# Design review: a nanobody against an E. coli FKBP-type isomerase

The target is the FKBP-type 16 kDa peptidyl-prolyl cis-trans isomerase of Escherichia coli O6:H1. The binding site combines a hydrophobic hollow with polar and charged edges, and the binder is a 125-residue nanobody.

Target sequence: SESVQSNSAVLVHFTLKLDDGTTAESTRNNGKPALFRLGDASLSEGLEQHLLGLKVGDKTTFSLEPDAAFGVPSPDLIQYFSRREFMDAGEPEIGAIMLFTAMDGSEMPGVIREINGDSITVDFNHPLAGQTVHFDIEVLEIDPALEA

Starting binder: QLQLQESGPGLVKPSETLSLTCTVSGGSVLNPLYYWGWIRQPPGKGLEWIGHIYYGGRTNYNPSLENRVTISVDTSKNQFSLKLSSVTAADTAVYYCARGLSLFPGDHADDYDYRGQGTLVTVSS

Predicted starting complex, target first:
Amino acid sequence: SESVQSNSAVLVHFTLKLDDGTTAESTRNNGKPALFRLGDASLSEGLEQHLLGLKVGDKTTFSLEPDAAFGVPSPDLIQYFSRREFMDAGEPEIGAIMLFTAMDGSEMPGVIREINGDSITVDFNHPLAGQTVHFDIEVLEIDPALEA
Amino acid sequence: QLQLQESGPGLVKPSETLSLTCTVSGGSVLNPLYYWGWIRQPPGKGLEWIGHIYYGGRTNYNPSLENRVTISVDTSKNQFSLKLSSVTAADTAVYYCARGLSLFPGDHADDYDYRGQGTLVTVSS
């Protein structure tokens, strides 16, 4: 029977979990599967290797280390602000995403990591940087008929 | 439920700037799991990826268009937008806004799991 090849398009349900068991995303929540295409450099090699050879109805789980997922965090993107810099922006809360205005006028999201007296630590890394990501995938179709 | 809706003028004169907005409902343009992208389909041709914007304001554009493309986000309205400058008849197409999982490079139309209904933009004098 037909199996996933190096140039296949694969329709899947997936669930993406973090190390603490938190579900970050799942196609099952809205019932709409995702289409993964192999062979055009759109997927990482690690992800493609896990899909090769699967057949319709197969289920697989695997993990991506941070460098293959949302990246390794950079300490250069950890910045420190005084409380005075937040007086007009409202009360900071640990874990909150706040929008900062860069010098070019663009919005720049950062996560409040720590509040120590007058010092507010803000993390401008991707919120999931440094996380191992766990995929749960079910293959629904291989090379489905695409919408015109 | 996630919905994406394109809006903007359907007719643009040559040499002017094509400007479209995508309104996102049932999700957030700040969600770090996703690229927010633009794709187009010229008449009788296949889908062409234009570009996307990602968490932190990062953008990636199709090299063939990159000198003319700007994609931006307005988080207060939960919208993202496309500006394509110096248009010609070759830019006539159905334009789609789209969402794709950021674990993938997001530089091909097939990388996007949701797209809007599409809006035809005609470039004509």

Numbering is sequential along each chain, with no antibody scheme. Initially, the binder's CDR3 loop sets Leu103 and Phe104 among target Phe36, Leu43, Phe70 and Phe135, while its Asp110 pairs with target Arg37. CDR1 and CDR2 together cover target Glu25, Pro109, His126 and Pro127.

All structures and outcomes here are computed predictions about the interface, not measurements. Each variant is made from the best design so far, and its replacements carry forward only if it improves on that design.

## 1. L33R and D113V

With L33R and D113V, the binder is predicted to hold the target more loosely. Binder Leu33 originally rests against target Ala24, Glu25 and Phe70, while binder Asp113 makes little contact. Arginine may suit that partly hydrophobic spot poorly, but there is no reliable pose to confirm it.

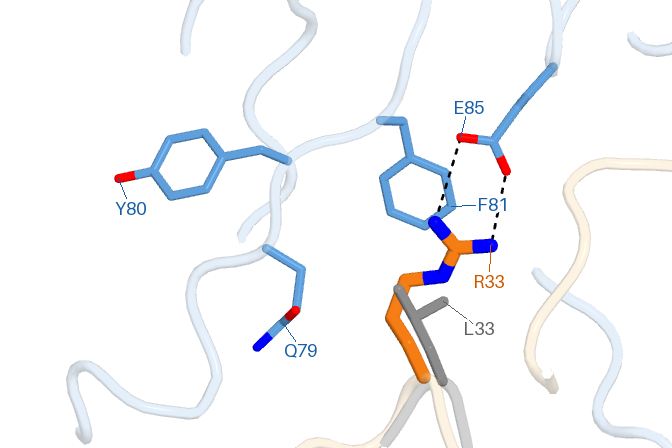
L33R with the old binder laid onto the new pose, showing the old side chain in gray, the new in orange, and target Gln79, Tyr80, Phe81 and Glu85 in blue. Here and below, any dashes link polar atoms that lie close in one sampled model; the text counts only contacts that most of the models share.

## 2. P32V, Y55R and L103I

There is reason to expect that P32V, Y55R and L103I weaken binding. Beforehand, binder Pro32 and Tyr55 cover target His126 and Pro127, and binder Leu103 meets target Ala69, Phe70 and Phe135. Added charge or altered branching could disturb these patches, though the new contacts are uncertain.

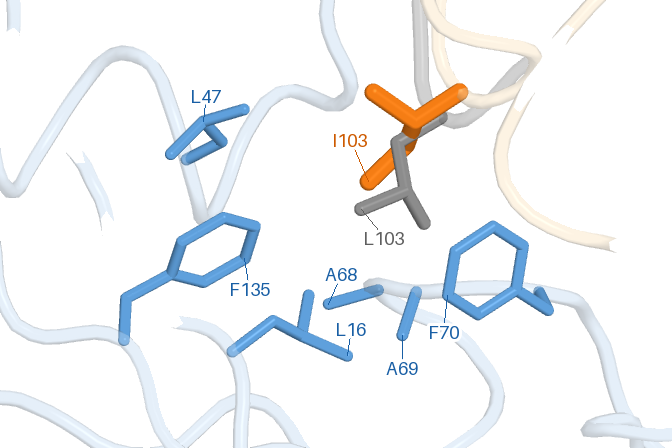
L103I among target Leu16, Leu47, Ala69, Phe70 and Phe135.

## 3. S102W and P105Y

The S102W and P105Y variant should bind about as well as the best design so far. Large aromatics replace binder Ser102, which grazes target Phe70, and binder Pro105, which lies against target Ser42. Without a dependable pose, it is unclear how the bulk is accommodated.

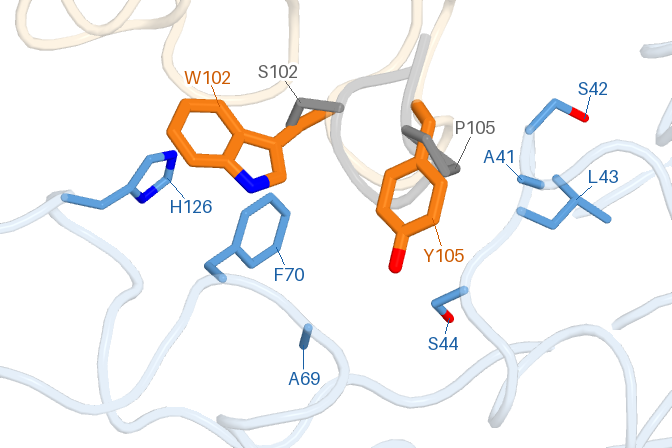
P105Y and S102W near target Ser42, Leu43, Phe70 and His126.

## 4. Y55F, G56Y and S102I

For Y55F, G56Y and S102I, the prediction is looser binding. Binder Tyr55 originally covers target Pro109, His126 and Pro127, while binder Gly56 and Ser102 only brush the surface. Losing a flexible glycine might strain CDR2, but the variant cannot be placed with confidence.

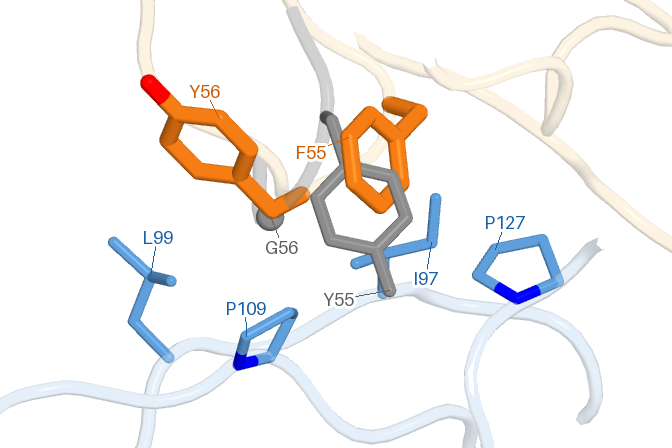
Y55F and G56Y near target Ile97, Leu99, Pro109 and Pro127, with the old binder overlaid on the new pose.

## 5. D107T and H108S

D107T and H108S are expected to make binding neither stronger nor weaker. Binder position 107 has no lasting contact either way, and 108 still skims target Asp40. Binder Leu30 and Asp111 gain packing, perhaps offset by binder Asp110 approaching the like charge of target Asp40.

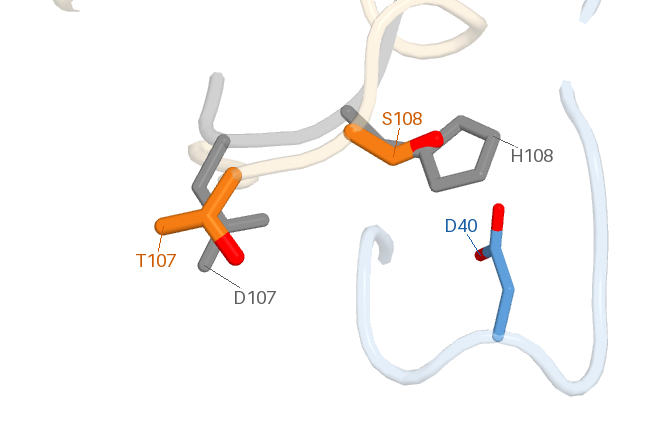
H108S and D107T with target Asp40.

## 6. L33Y and D110E

The L33Y and D110E variant should bind less tightly than the best design so far. Tyrosine may crowd the leucine's place beside target Ala24 and Phe70. Glutamate keeps the charge that pairs with target Arg37 but changes its reach. The pose is too uncertain to separate these possibilities.

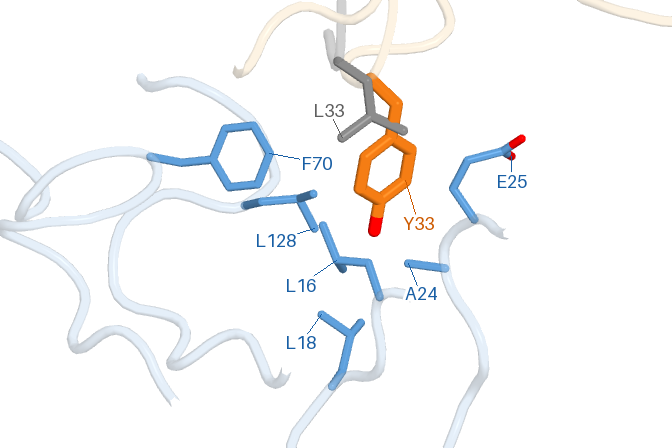
L33Y beside target Leu18, Ala24, Glu25, Phe70 and Leu128.

## 7. P32G and P105Y

With P32G and P105Y, predicted binding stays about the same. Binder Pro32 originally contacts target His126 and Pro127, and binder Pro105 meets target Ser42. Neither proline appears indispensable, although no trustworthy pose shows what the replacements do.

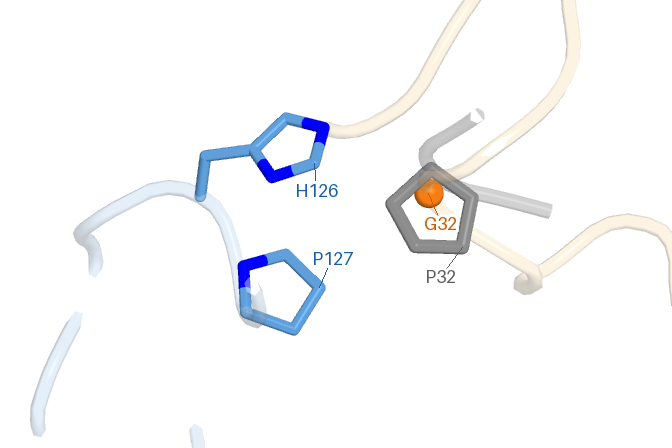
P32G beside target His126 and Pro127.

## 8. F104V and D110Q

There is reason to expect that F104V and D110Q leave binding about as strong. In a shifted pose, binder Val104 keeps target Leu43 but exchanges Phe36 and Leu47 for Ser42 and Ser44. Neutral binder Gln110 loses the salt bridge to target Arg37. Binder Leu103 now reaches target Phe36, which may partly compensate.

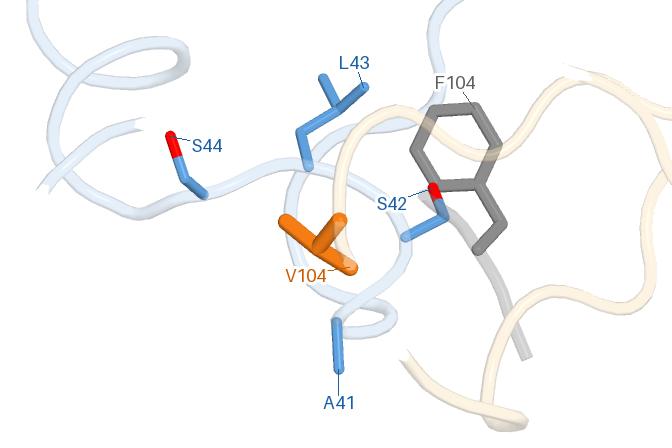
F104V near target Ala41, Ser42, Leu43 and Ser44, with the old binder overlaid on the new pose.

## 9. P32A, P105K and D113N

The P32A, P105K and D113N variant should bind far more tightly, and it becomes the best design so far. Binder Lys105 adds packing against target Ala41 and a backbone-to-backbone hydrogen bond with Ser42, plausibly because removing proline frees the main chain.

Binder Asn113 hydrogen-bonds to target Glu25, a carboxylate that aspartate would tend to repel. Binder Tyr34 moves its hydrogen bond from that glutamate to the backbone of target Ala24. Binder Ala32 keeps target Pro127 but loses His126. All three replacements carry forward, and none can be credited alone.

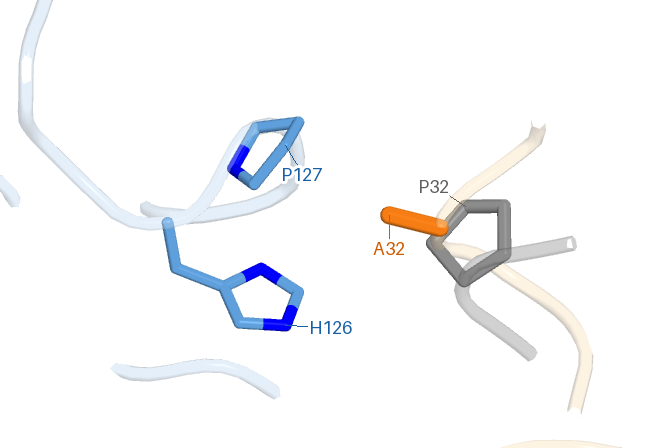
P32A beside target His126 and Pro127.

## 10. R99H and Y114I

For R99H and Y114I, modelled binding is about level with the best design so far. Binder position 99 trades its salt bridge with target Glu25 for a hydrogen bond, and position 114 stops packing there. New hydrophobic contacts, from binder Leu30 to target Ile97 and binder Phe104 to target Leu47, may balance this.

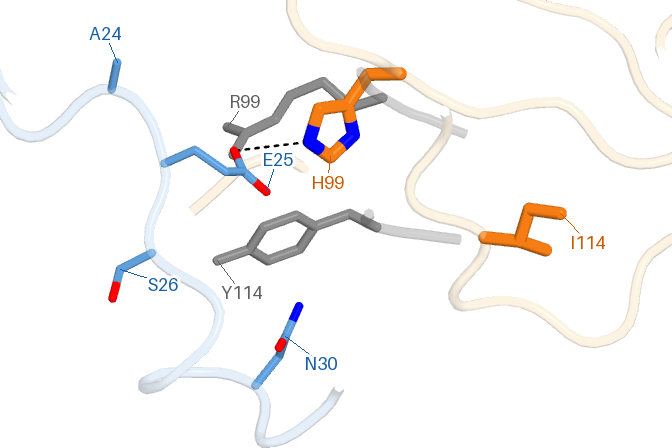
R99H and Y114I near target Ala24, Glu25, Ser26 and Asn30.

## 11. L33V, S102I and Y114T

L33V, S102I and Y114T are expected to make binding much weaker. The shorter binder Val33 loses target Ala24, and binder positions 113 and 114 both release target Glu25. Binder Ile102 gains target Phe70 and His126, but binder Leu103 loses that phenylalanine, suggesting that the added bulk displaces existing packing.

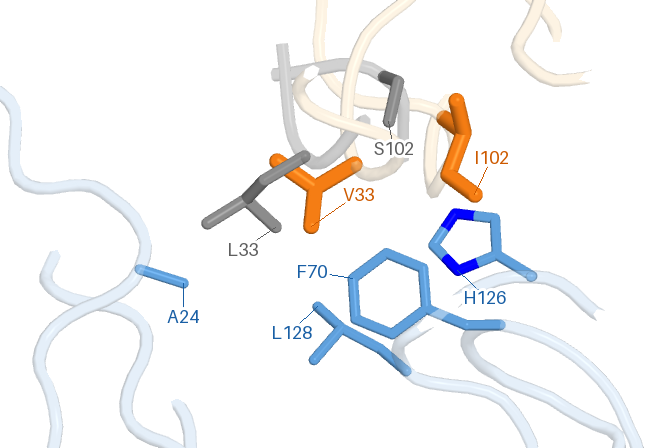
L33V and S102I among target Ala24, Phe70, His126 and Leu128.

## 12. D110F and D111Q

The D110F and D111Q variant should bind far less tightly. In a different pose, binder Phe110 packs and forms a backbone hydrogen bond at target Ser42, while binder Gln111 meets target Ala34. Removing both acids near target Arg37 may cost an anchor, though variant 8 tolerates losing the salt bridge.

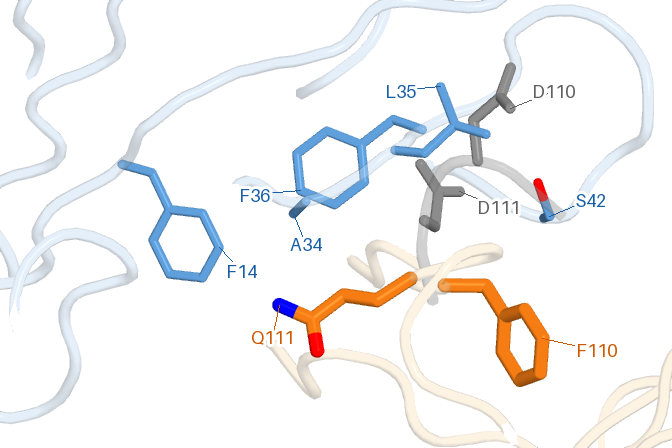
D110F and D111Q near target Ala34, Leu35, Phe36 and Ser42, with the old binder overlaid on the new pose.

## 13. S102A and K105P

With S102A and K105P, the binder is predicted to hold more loosely. Binder position 102 still only grazes target Phe70. Binder Pro105 loses target Ala41 and the backbone bond to Ser42, and binder Leu101 leaves target Phe14 and Glu25. Proline's rigid ring and missing amide hydrogen offer a plausible explanation.

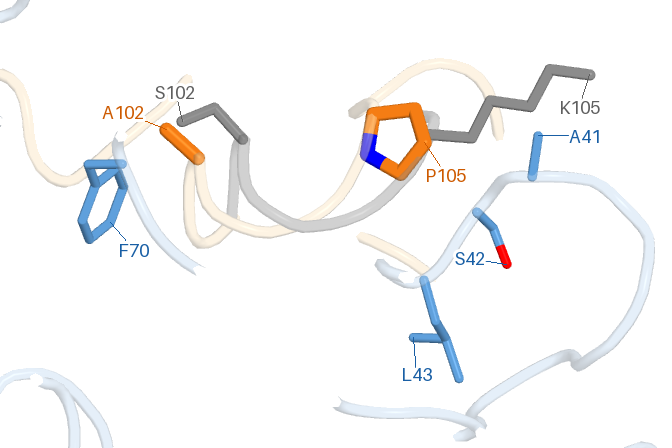
K105P and S102A near target Ala41, Ser42, Leu43 and Phe70.

## 14. N60K and N113D

There is reason to expect that N60K and N113D greatly weaken binding. Binder position 60 has no stable contact before or after. Binder Asp113 loses the hydrogen bond to target Glu25, the pose shifts, and binder Leu33 leaves target Ala24 and Leu128. Repulsion between the carboxylates is a likely cause, although N113D is not tested alone.

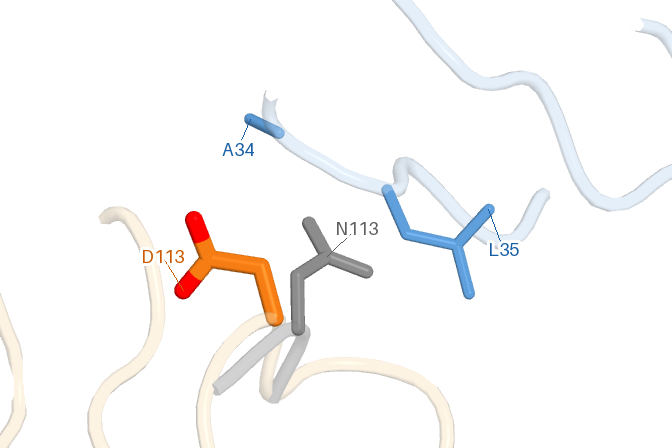
N113D near target Ala34 and Leu35, with the old binder overlaid on the new pose.

## 15. A32F, N113L and Y114Q

The A32F, N113L and Y114Q variant should bind slightly less tightly. Binder Phe32 adds target Ile97 and a backbone hydrogen bond to His126. Binder Leu113 lies against target Phe14, Glu25 and Ala34, while binder Gln114 takes over hydrogen bonding to the glutamate. These gains may not quite cover losses elsewhere, including the salt bridge to target Arg37.

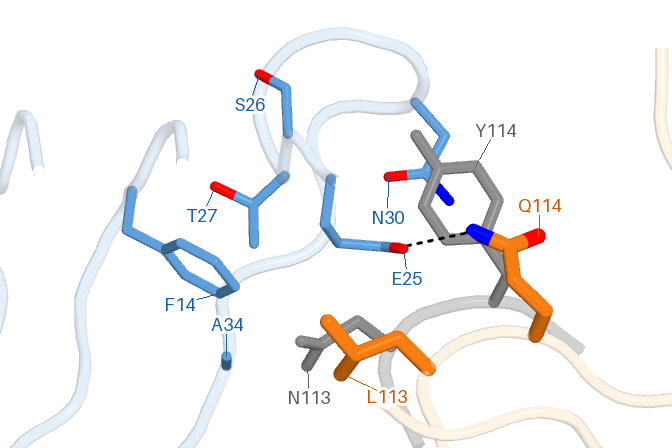
N113L and Y114Q among target Phe14, Glu25, Asn30 and Ala34.

## 16. A32P and Y55L

For A32P and Y55L, the prediction is slightly tighter binding, and both carry forward. The restored binder Pro32 touches target Ile97 and Leu128 as well as Pro127, while binder Leu55 keeps tyrosine's target partners, Ile97, Pro109 and Pro127. Compact nonpolar side chains seem to suit this patch, although binder Leu33 loses target Phe70.

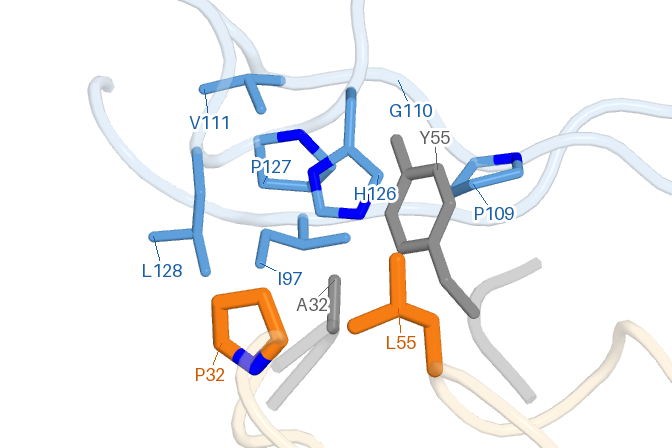
Y55L and A32P against target Ile97, Pro109, Pro127 and Leu128.

## 17. L55Y, R58I and K105P

L55Y, R58I and K105P are expected to weaken binding. Binder Tyr55 adds target Val111, and binder Ile58 spreads over target Leu99 and Glu107 through Pro109. However, binder Pro105 again lacks the backbone bond to target Ser42, and binder His108 and Asp111 release target Arg37. The CDR3 losses seem to outweigh the extra CDR2 packing.

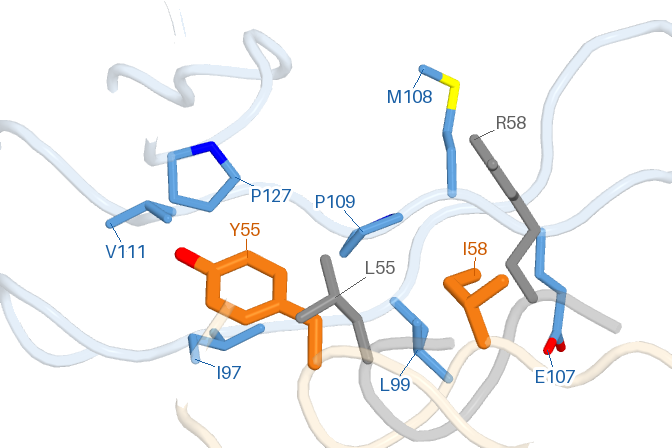
L55Y and R58I near target Ile97, Leu99, Glu107, Pro109 and Val111.

## 18. L30F and Y54F

The L30F and Y54F variant should bind more tightly, and it becomes the best design so far. Binder Phe30 rests on target Ile97, which leucine scarcely reaches. Binder Phe54 gives up a hydrogen bond to target His126 but packs against both it and Pro127, while binder Ser102 now hydrogen-bonds to that histidine. Better nonpolar coverage may explain the gain, despite binder His108 and Asp111 losing polar bonds to target Arg37.

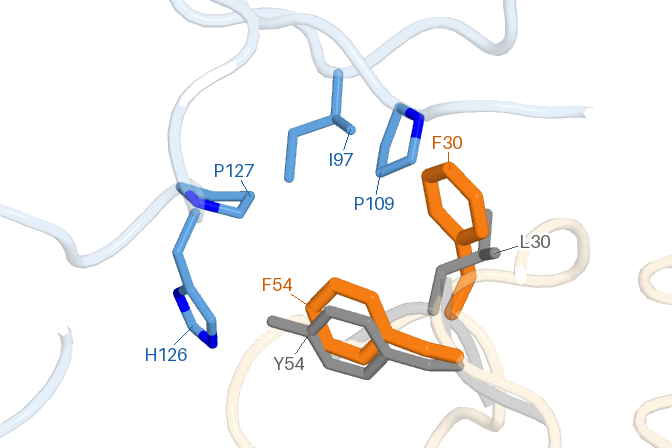
Y54F and L30F near target Ile97, Pro109, His126 and Pro127.

## 19. S102F and K105Y

With S102F and K105Y, predicted binding is far looser. Beforehand, binder Ser102 hydrogen-bonds to target His126, and binder Lys105 engages target Ala41 and Ser42. Phenylalanine lacks serine's hydroxyl, and two added rings may crowd CDR3, but no reliable pose confirms this.

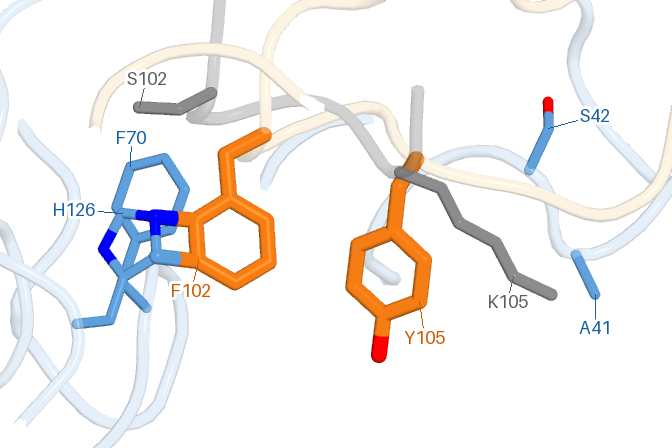
S102F and K105Y near target Ala41, Ser42, Phe70 and His126.

## The final design and what the target wants

Variant 18 is the overall best, with a confidently modelled interface and far stronger predicted binding than the start. It carries L30F, Y54F, Y55L, P105K and D113N, with position 32 back at proline.

Final binder: QLQLQESGPGLVKPSETLSLTCTVSGGSVFNPLYYWGWIRQPPGKGLEWIGHIFLGGRTNYNPSLENRVTISVDTSKNQFSLKLSSVTAADTAVYYCARGLSLFKGDHADDYNYRGQGTLVTVSS

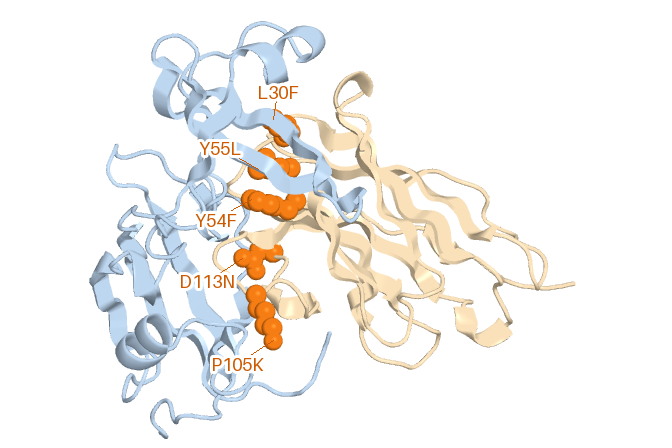
The whole final complex, with the target pale blue, the binder pale orange and side chains that differ from the start as orange spheres.

The predictions favor a hydrophobic center, with binder Leu101, Leu103 and Phe104 against target Phe14, Leu16, Phe36, Leu43, Phe70 and Phe135. Beside it, nonpolar binder Phe30, Pro32, Phe54 and Leu55 cover the target's Ile97, Pro109 and His126 to Leu128 patch. Binder position 33 appears best left as leucine, since every variant with arginine, tyrosine or valine there fares worse.

At the edges, they favor a neutral hydrogen-bond donor such as binder Asn113 facing target Glu25, and lysine at binder position 105, with its backbone bonded to target Ser42. Binder Ser102 offers a small polar partner for target His126. Salt bridges from binder Arg99 to target Glu25 and binder Asp110 to target Arg37 are reasonable to keep, though each is lost once without predicted cost.

The predictions argue against aspartate at binder position 113, proline at 105, and removing the acids at 110 and 111 together. Bulk at 102 and tyrosine at 105 never accompany an improvement. Because every variant combines replacements, these preferences for individual positions remain inferences.